Fitting a nanobody to the surface of KtrA

A surface that mixes greasy side chains with polar ones poses a double problem: a binder must cover the nonpolar groups while finding partners for the polar groups it shields from water. This largely helical site on KtrA, a putative potassium uptake protein from Mycoplasmopsis, sets methionine, proline and tryptophan among serine, asparagine and glutamine. Every structure here was predicted, and every binding outcome was inferred from those models rather than measured.

Target sequence: MKLIKKNNSQSNAICVIGAGRFGSAVITQLIEIGKEVVAVDKSADNLKQFKDEIDEVVILDAADIKALKAINIQRFETVVVAVANIDNIEIVSALLELKVANIIARASTKRHARVLRQMGANIIVNPEQESGTRTAVIAANENFALYSEFLHELVDDFVIGFSDVKNSTIFDKPIKDLNFPAMGVTVVLVRRNGQTYQITGDFVLKENDQVSIVGKIPSVNSVFQWLNSVN

Starting nanobody: EVQLLESGGGEVQPGGSLRLSCAASGFSVSYNLMHWYRQAPGKQREWVSTIFAEGATQYAESVKGRFTISRDNAKNTLYLQMSSLRAEDTAVYYCARAGVGRNGRNVWGQGTLVTVKP

Residues are numbered sequentially along each chain, not by an antibody scheme. In the starting model, the binder's first recognition loop, CDR1, lay along the target helix running from P218 to W226. CDR2 covered the patch around target M183, with binder F52 also reaching target V223 and W226, while CDR3 met target Q225 and D164. Each round mutated the reference, meaning the best design so far, and was judged against it.

Round 1 made the mutation E54→R in CDR2, where the glutamate rested against target M183 and G184 and hydrogen-bonded to S219. The variant scored far below the reference and was dropped. It could not be placed reliably on the target, so the cause is uncertain, but a long, positively charged side chain may have been hard to accommodate there.

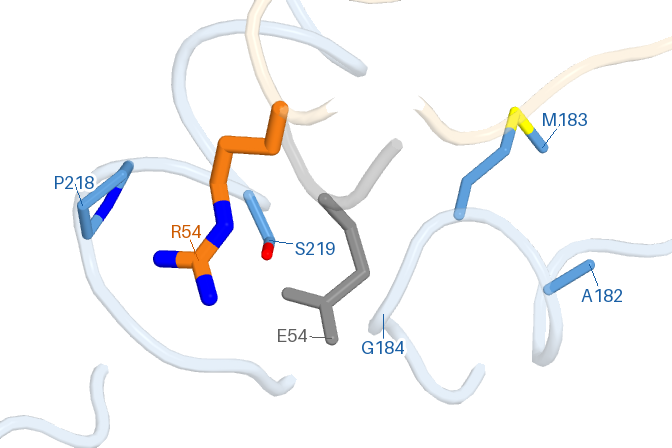
Binder E54→R beside target M183, G184 and S219, with the old side chain in gray, the new one in orange and target residues in blue. The close-ups each come from a single predicted structure, whose polar contacts are dashed; some don't hold up in repeat predictions, and the text doesn't count them.

Round 2 combined Y31→L in CDR1 with V100→T in CDR3. The tyrosine lay against target P218 and made a backbone hydrogen bond to N221, while the valine only grazed target Q225. The pair was predicted to weaken binding and was set aside. No dependable pose emerged. Losing the aromatic ring may have cost some packing, but the two effects could not be separated.

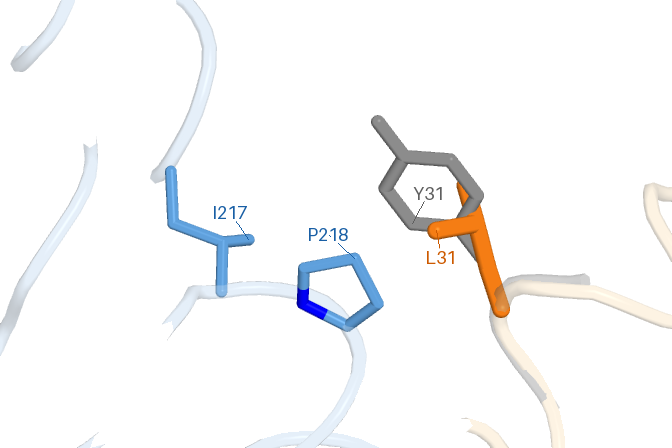
Binder Y31→L near target I217 and P218, with the variant laid onto the earlier design's pose.

Round 3 introduced two lysines, S30→K in CDR1 and Q58→K in CDR2. Both original residues were peripheral, the serine brushing target P218 and the glutamine brushing target M183 and W226. The modelled interaction got much weaker, and the starting design remained the reference. With no trustworthy pose to inspect, one can only suggest that long, charged side chains suited these nonpolar neighbours poorly.

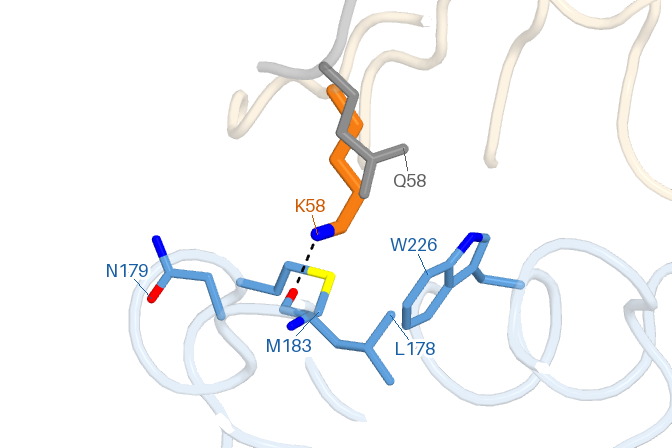
Binder Q58→K with target L178, N179, M183 and W226.

Round 4 tried N106→D in CDR3, replacing an asparagine that had no stable contact with the target. The mutation was predicted to be advantageous, and this variant became the reference. The aspartate made no lasting contact either, but the nanobody shifted, so that binder S28 hydrogen-bonded to target E32 and both binder S28 and Y31 lay against that residue. Any effect of the new negative charge was probably indirect.

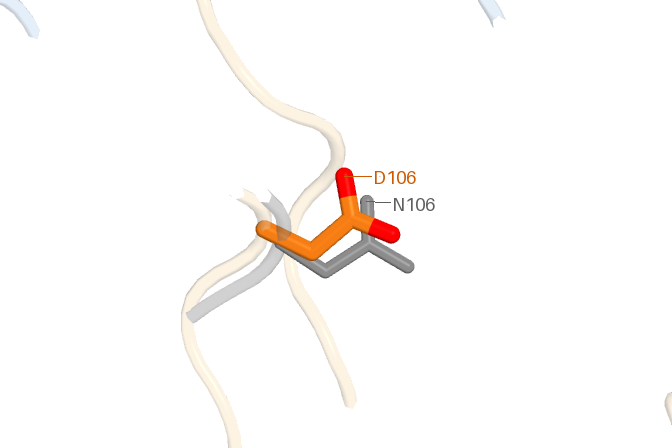
Binder N106→D, with the old binder laid onto the new pose and no target residue close enough to draw.

Round 5 made E54→A, removing the glutamate that touched target M183 and G184 and hydrogen-bonded to S219. The modelled interaction got stronger, and the alanine was carried forward alongside binder D106. It kept only the contact with target M183. A carboxylate is costly to strip of water, and the hydrogen bond may not have repaid that cost, whereas a methyl group could meet the methionine while taking little room.

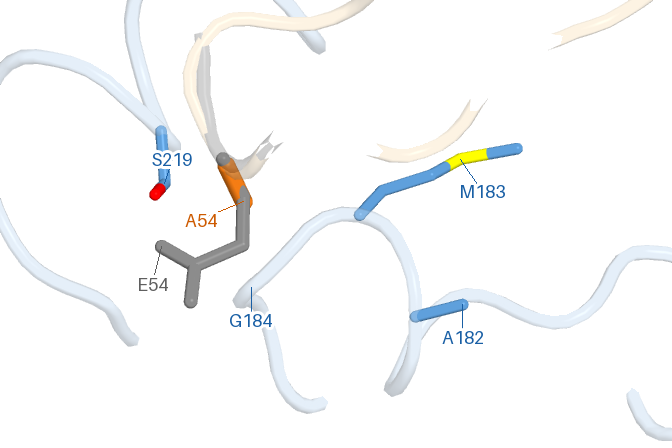
Binder E54→A beside target A182, M183, G184 and S219.

Round 6 paired S28→W in CDR1 with the reversion D106→N. The serine had touched and hydrogen-bonded to target E32, while the aspartate had no consistent partner on the target. This design scored above the reference and replaced it, so the mutations carried forward were now S28→W and E54→A. Neither the tryptophan nor the restored asparagine held a steady target contact. The contacts therefore did not explain the gain, and neither mutation could be credited alone.

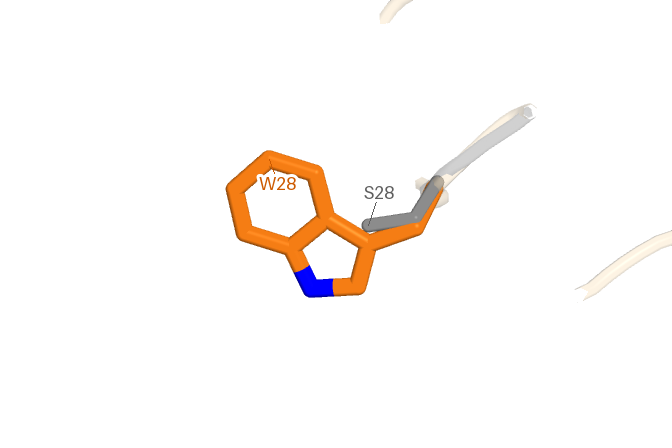
Binder S28→W, with the old binder laid onto the new pose and no target residue near enough to show.

Round 7 trimmed CDR3 with A98→G. The alanine sat against target Q225 and also bound it through a backbone hydrogen bond. The mutation was predicted to be tolerated, with no clear gain, so the reference stood. Glycine lost the packing but preserved the hydrogen bond, suggesting that the backbone mattered more here than the methyl group.

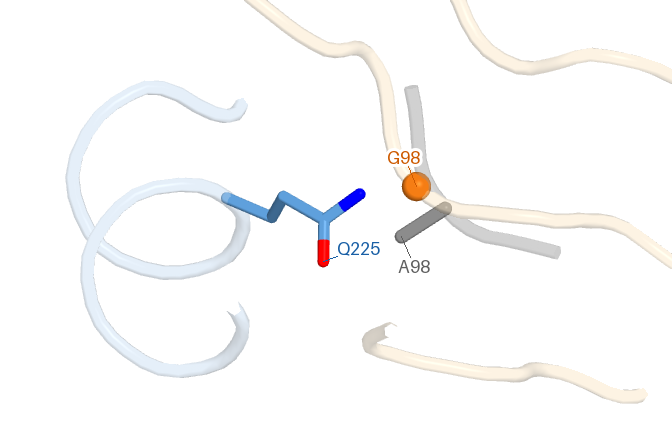
Binder A98→G next to target Q225.

Round 8 tested A53→V in CDR2, where the alanine lay against target P218 and made a backbone hydrogen bond to S222. The variant was expected to be a much weaker binder and was discarded. Valine kept those interactions and added packing against target S219 and S222, but neighbouring binder F52 lost its contact with target S222. The branched side chain may have acted as a wedge, touching more of the helix while disturbing the fit next door.

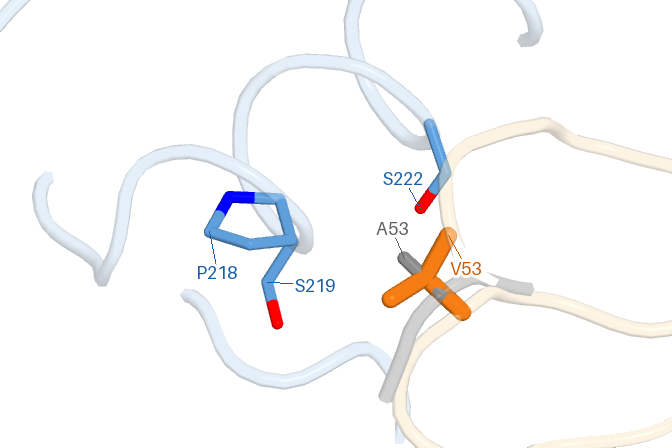
Binder A53→V with target P218, S219 and S222.

Round 9 made G99→A in CDR3, at a glycine that only skimmed target Q225. The variant scored about level with the reference and was not adopted. Although the pose shifted, the alanine remained in marginal contact with the same glutamine, so the added methyl group apparently found little to do.

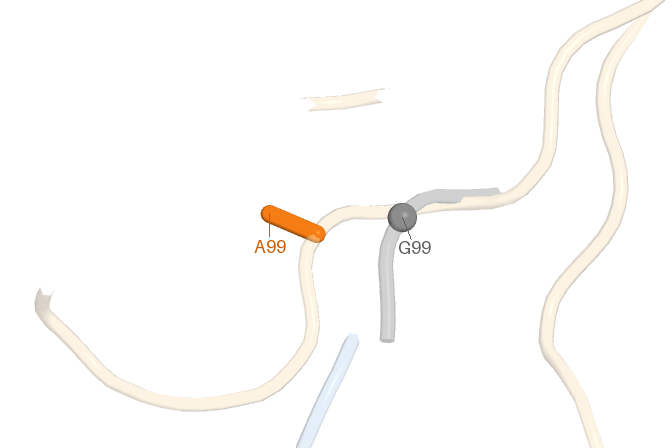
Binder G99→A, with no target residue close enough to draw.

Round 10 introduced L33→W in CDR1. The leucine nestled among target S222, Q225 and W226 and made a backbone hydrogen bond to Q225. The mutation was predicted to be severely damaging, and leucine stayed. The variant had no reliable pose, but a plausible reading is that the large, rigid indole could not fit a space that leucine already filled.

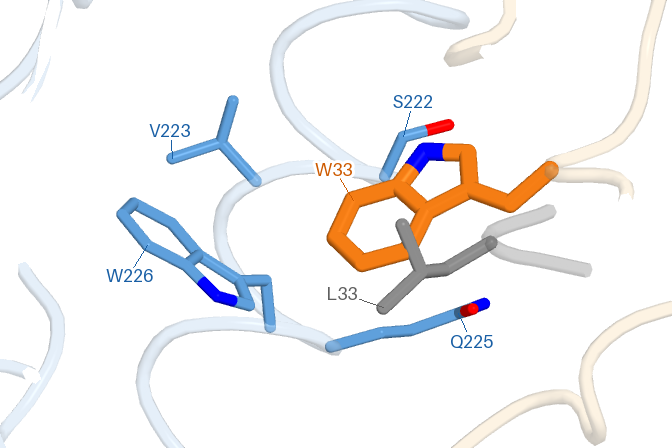
Binder L33→W among target S222, V223, Q225 and W226.

Round 11 placed leucines in two loops, through S30→L and G99→L. The serine had only a glancing contact with target P218, as did the glycine with target Q225. Together the mutations were predicted to weaken binding greatly, and neither was kept. The pose moved, yet each leucine still only grazed the same target residue. The extra nonpolar bulk thus brought no real packing, though the contacts did not reveal which mutation was responsible for the loss.

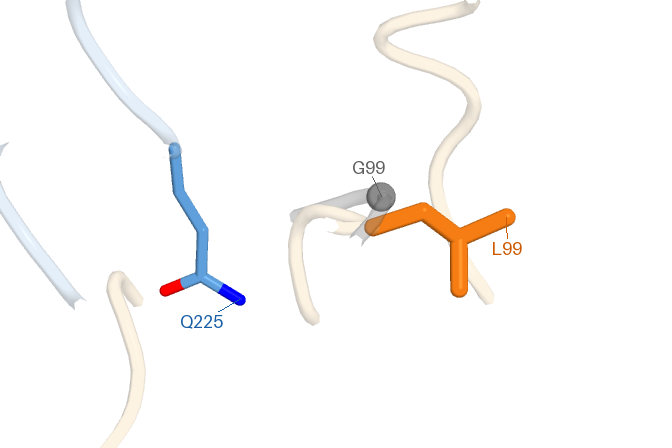
Binder G99→L near target Q225, with the old binder laid onto the new pose.

Round 12 combined N32→Q in CDR1 with A98→R in CDR3. Both original residues pressed against target Q225 and hydrogen-bonded to it, the alanine through its backbone. The design scored far below the reference, which was retained. Binder Q32 still hydrogen-bonded to target Q225 but no longer packed against it, and binder R98 gave up that partner for a hydrogen bond to target N231. The longer side chains seem jointly to have loosened the fit around the target glutamine.

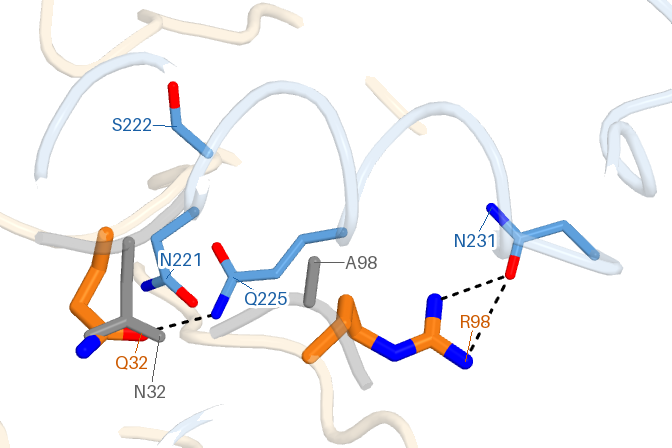
Binder N32→Q and A98→R with target N221, S222, Q225 and N231.

Round 13 joined S30→K with A54→L. The serine lay at the fringe of target P218, and the alanine rested on target M183. The modelled interaction became far weaker, so both mutations were dropped. No convincing pose was found, and this round alone could not distinguish an unwelcome charge in CDR1 from excess bulk in CDR2.

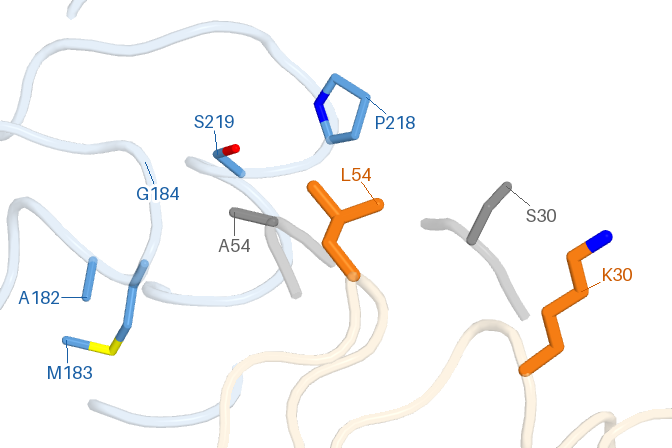
Binder A54→L and S30→K with target M183, G184, P218 and S219.

Round 14 tried R102→Y in CDR3. The arginine formed a salt bridge with target D164 but also sat near the positive charge of target K166. Predicted binding was essentially unchanged, and the reference kept its arginine. Tyrosine gave up the salt bridge and leaned against target K166 instead. New packing and relief from repulsion may have offset the lost attraction.

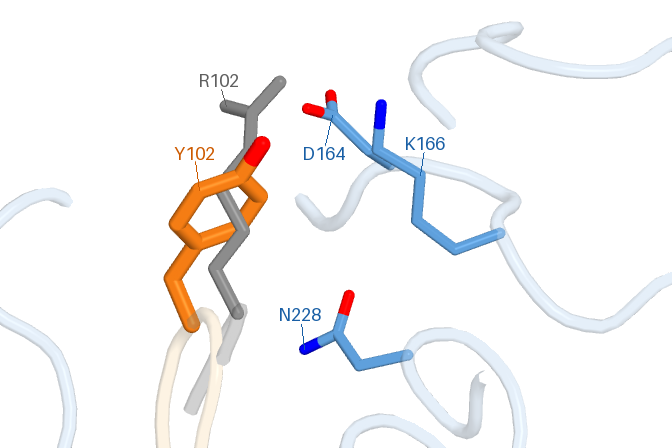
Binder R102→Y near target D164, K166 and N228.

Round 15 made A54→L on its own, again replacing the alanine that touched target M183. The variant was expected to be a far weaker binder and was not kept. It too lacked a reliable pose, showing that this leucine could produce a large predicted loss without the lysine of round 13. Since alanine had scored above glutamate, and both arginine and leucine had fared badly, small size seemed more important here than greasiness.

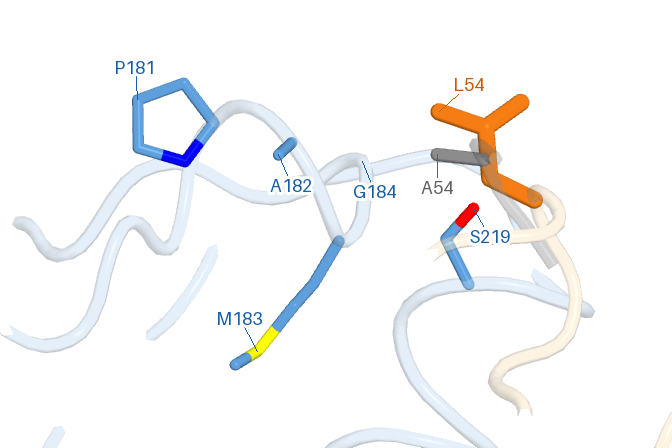
Binder A54→L beside target A182, M183, G184 and S219.

Round 16 tested R102→S, removing the arginine that paired with target D164 close to K166. The mutation was predicted to be tolerated but offered no advantage, leaving the reference in place. Serine hydrogen-bonded to target E142 through both backbone and side chain. With three quite different residues scoring alike, this position appeared able to trade one partner for another.

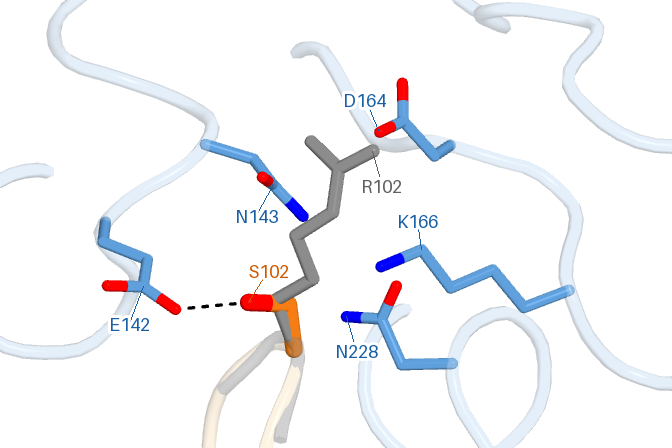
Binder R102→S with target E142, N143, D164 and K166.

Round 17 made Y31→R in CDR1. In the reference, the tyrosine covered target I217 and P218 and made a backbone hydrogen bond to N221. The variant scored below the reference and was set aside. Arginine retained the hydrogen bond and the proline contact but lost target I217. Elsewhere, binder N32 gained a hydrogen bond to target N143, binder V100 settled against that same residue, and the backbone of binder G101 bonded to target Y147. These additions apparently did not make up for an aromatic ring on a nonpolar patch, a reading also consistent with round 2.

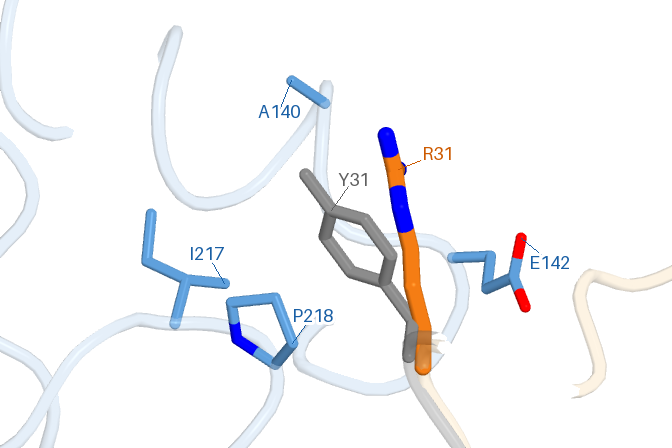
Binder Y31→R with target A140, E142, I217 and P218.

The best design overall was the one from round 6, which differed from the start by S28→W and E54→A. It was expected to be a much stronger binder than the starting nanobody, and its interface was modelled with confidence.

Final nanobody: EVQLLESGGGEVQPGGSLRLSCAASGFWVSYNLMHWYRQAPGKQREWVSTIFAAGATQYAESVKGRFTISRDNAKNTLYLQMSSLRAEDTAVYYCARAGVGRNGRNVWGQGTLVTVKP

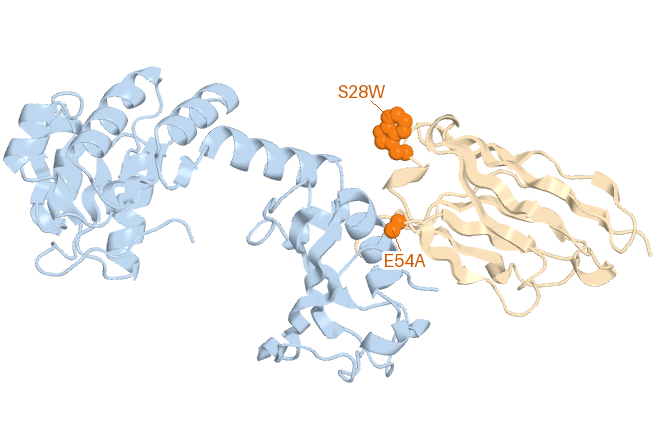
The whole final complex, with the target in pale blue, the binder in pale orange and the side chains that differ from the start as orange spheres.

Taken together, the predictions favored a close fit along the target helix from I217 to W226 and over nearby M183. In the binder's CDR1, that meant an aromatic Y31 on target I217 and P218, a short polar N32 at target Q225, and a medium-sized nonpolar L33 against target S222, Q225 and W226. In CDR2, binder F52 and A56 covered the patch around target M183, though neither was varied, and alanine was the preferred residue at binder positions 53 and 54. In CDR3, either alanine or glycine at position 98 preserved the backbone hydrogen bond to target Q225, while position 102 accepted charged, aromatic or small polar side chains. Binder W28 belonged to the best design but had no evident role in contact.

The models disfavored added bulk at binder positions 33, 53 and 54, and arginine in place of binder Y31. They also disfavored longer side chains around target Q225 and lysines or leucines at the rim, although those were tested only in pairs. At this site, compact residues that preserved the existing fit were a better guide to predicted binding than additional contacts.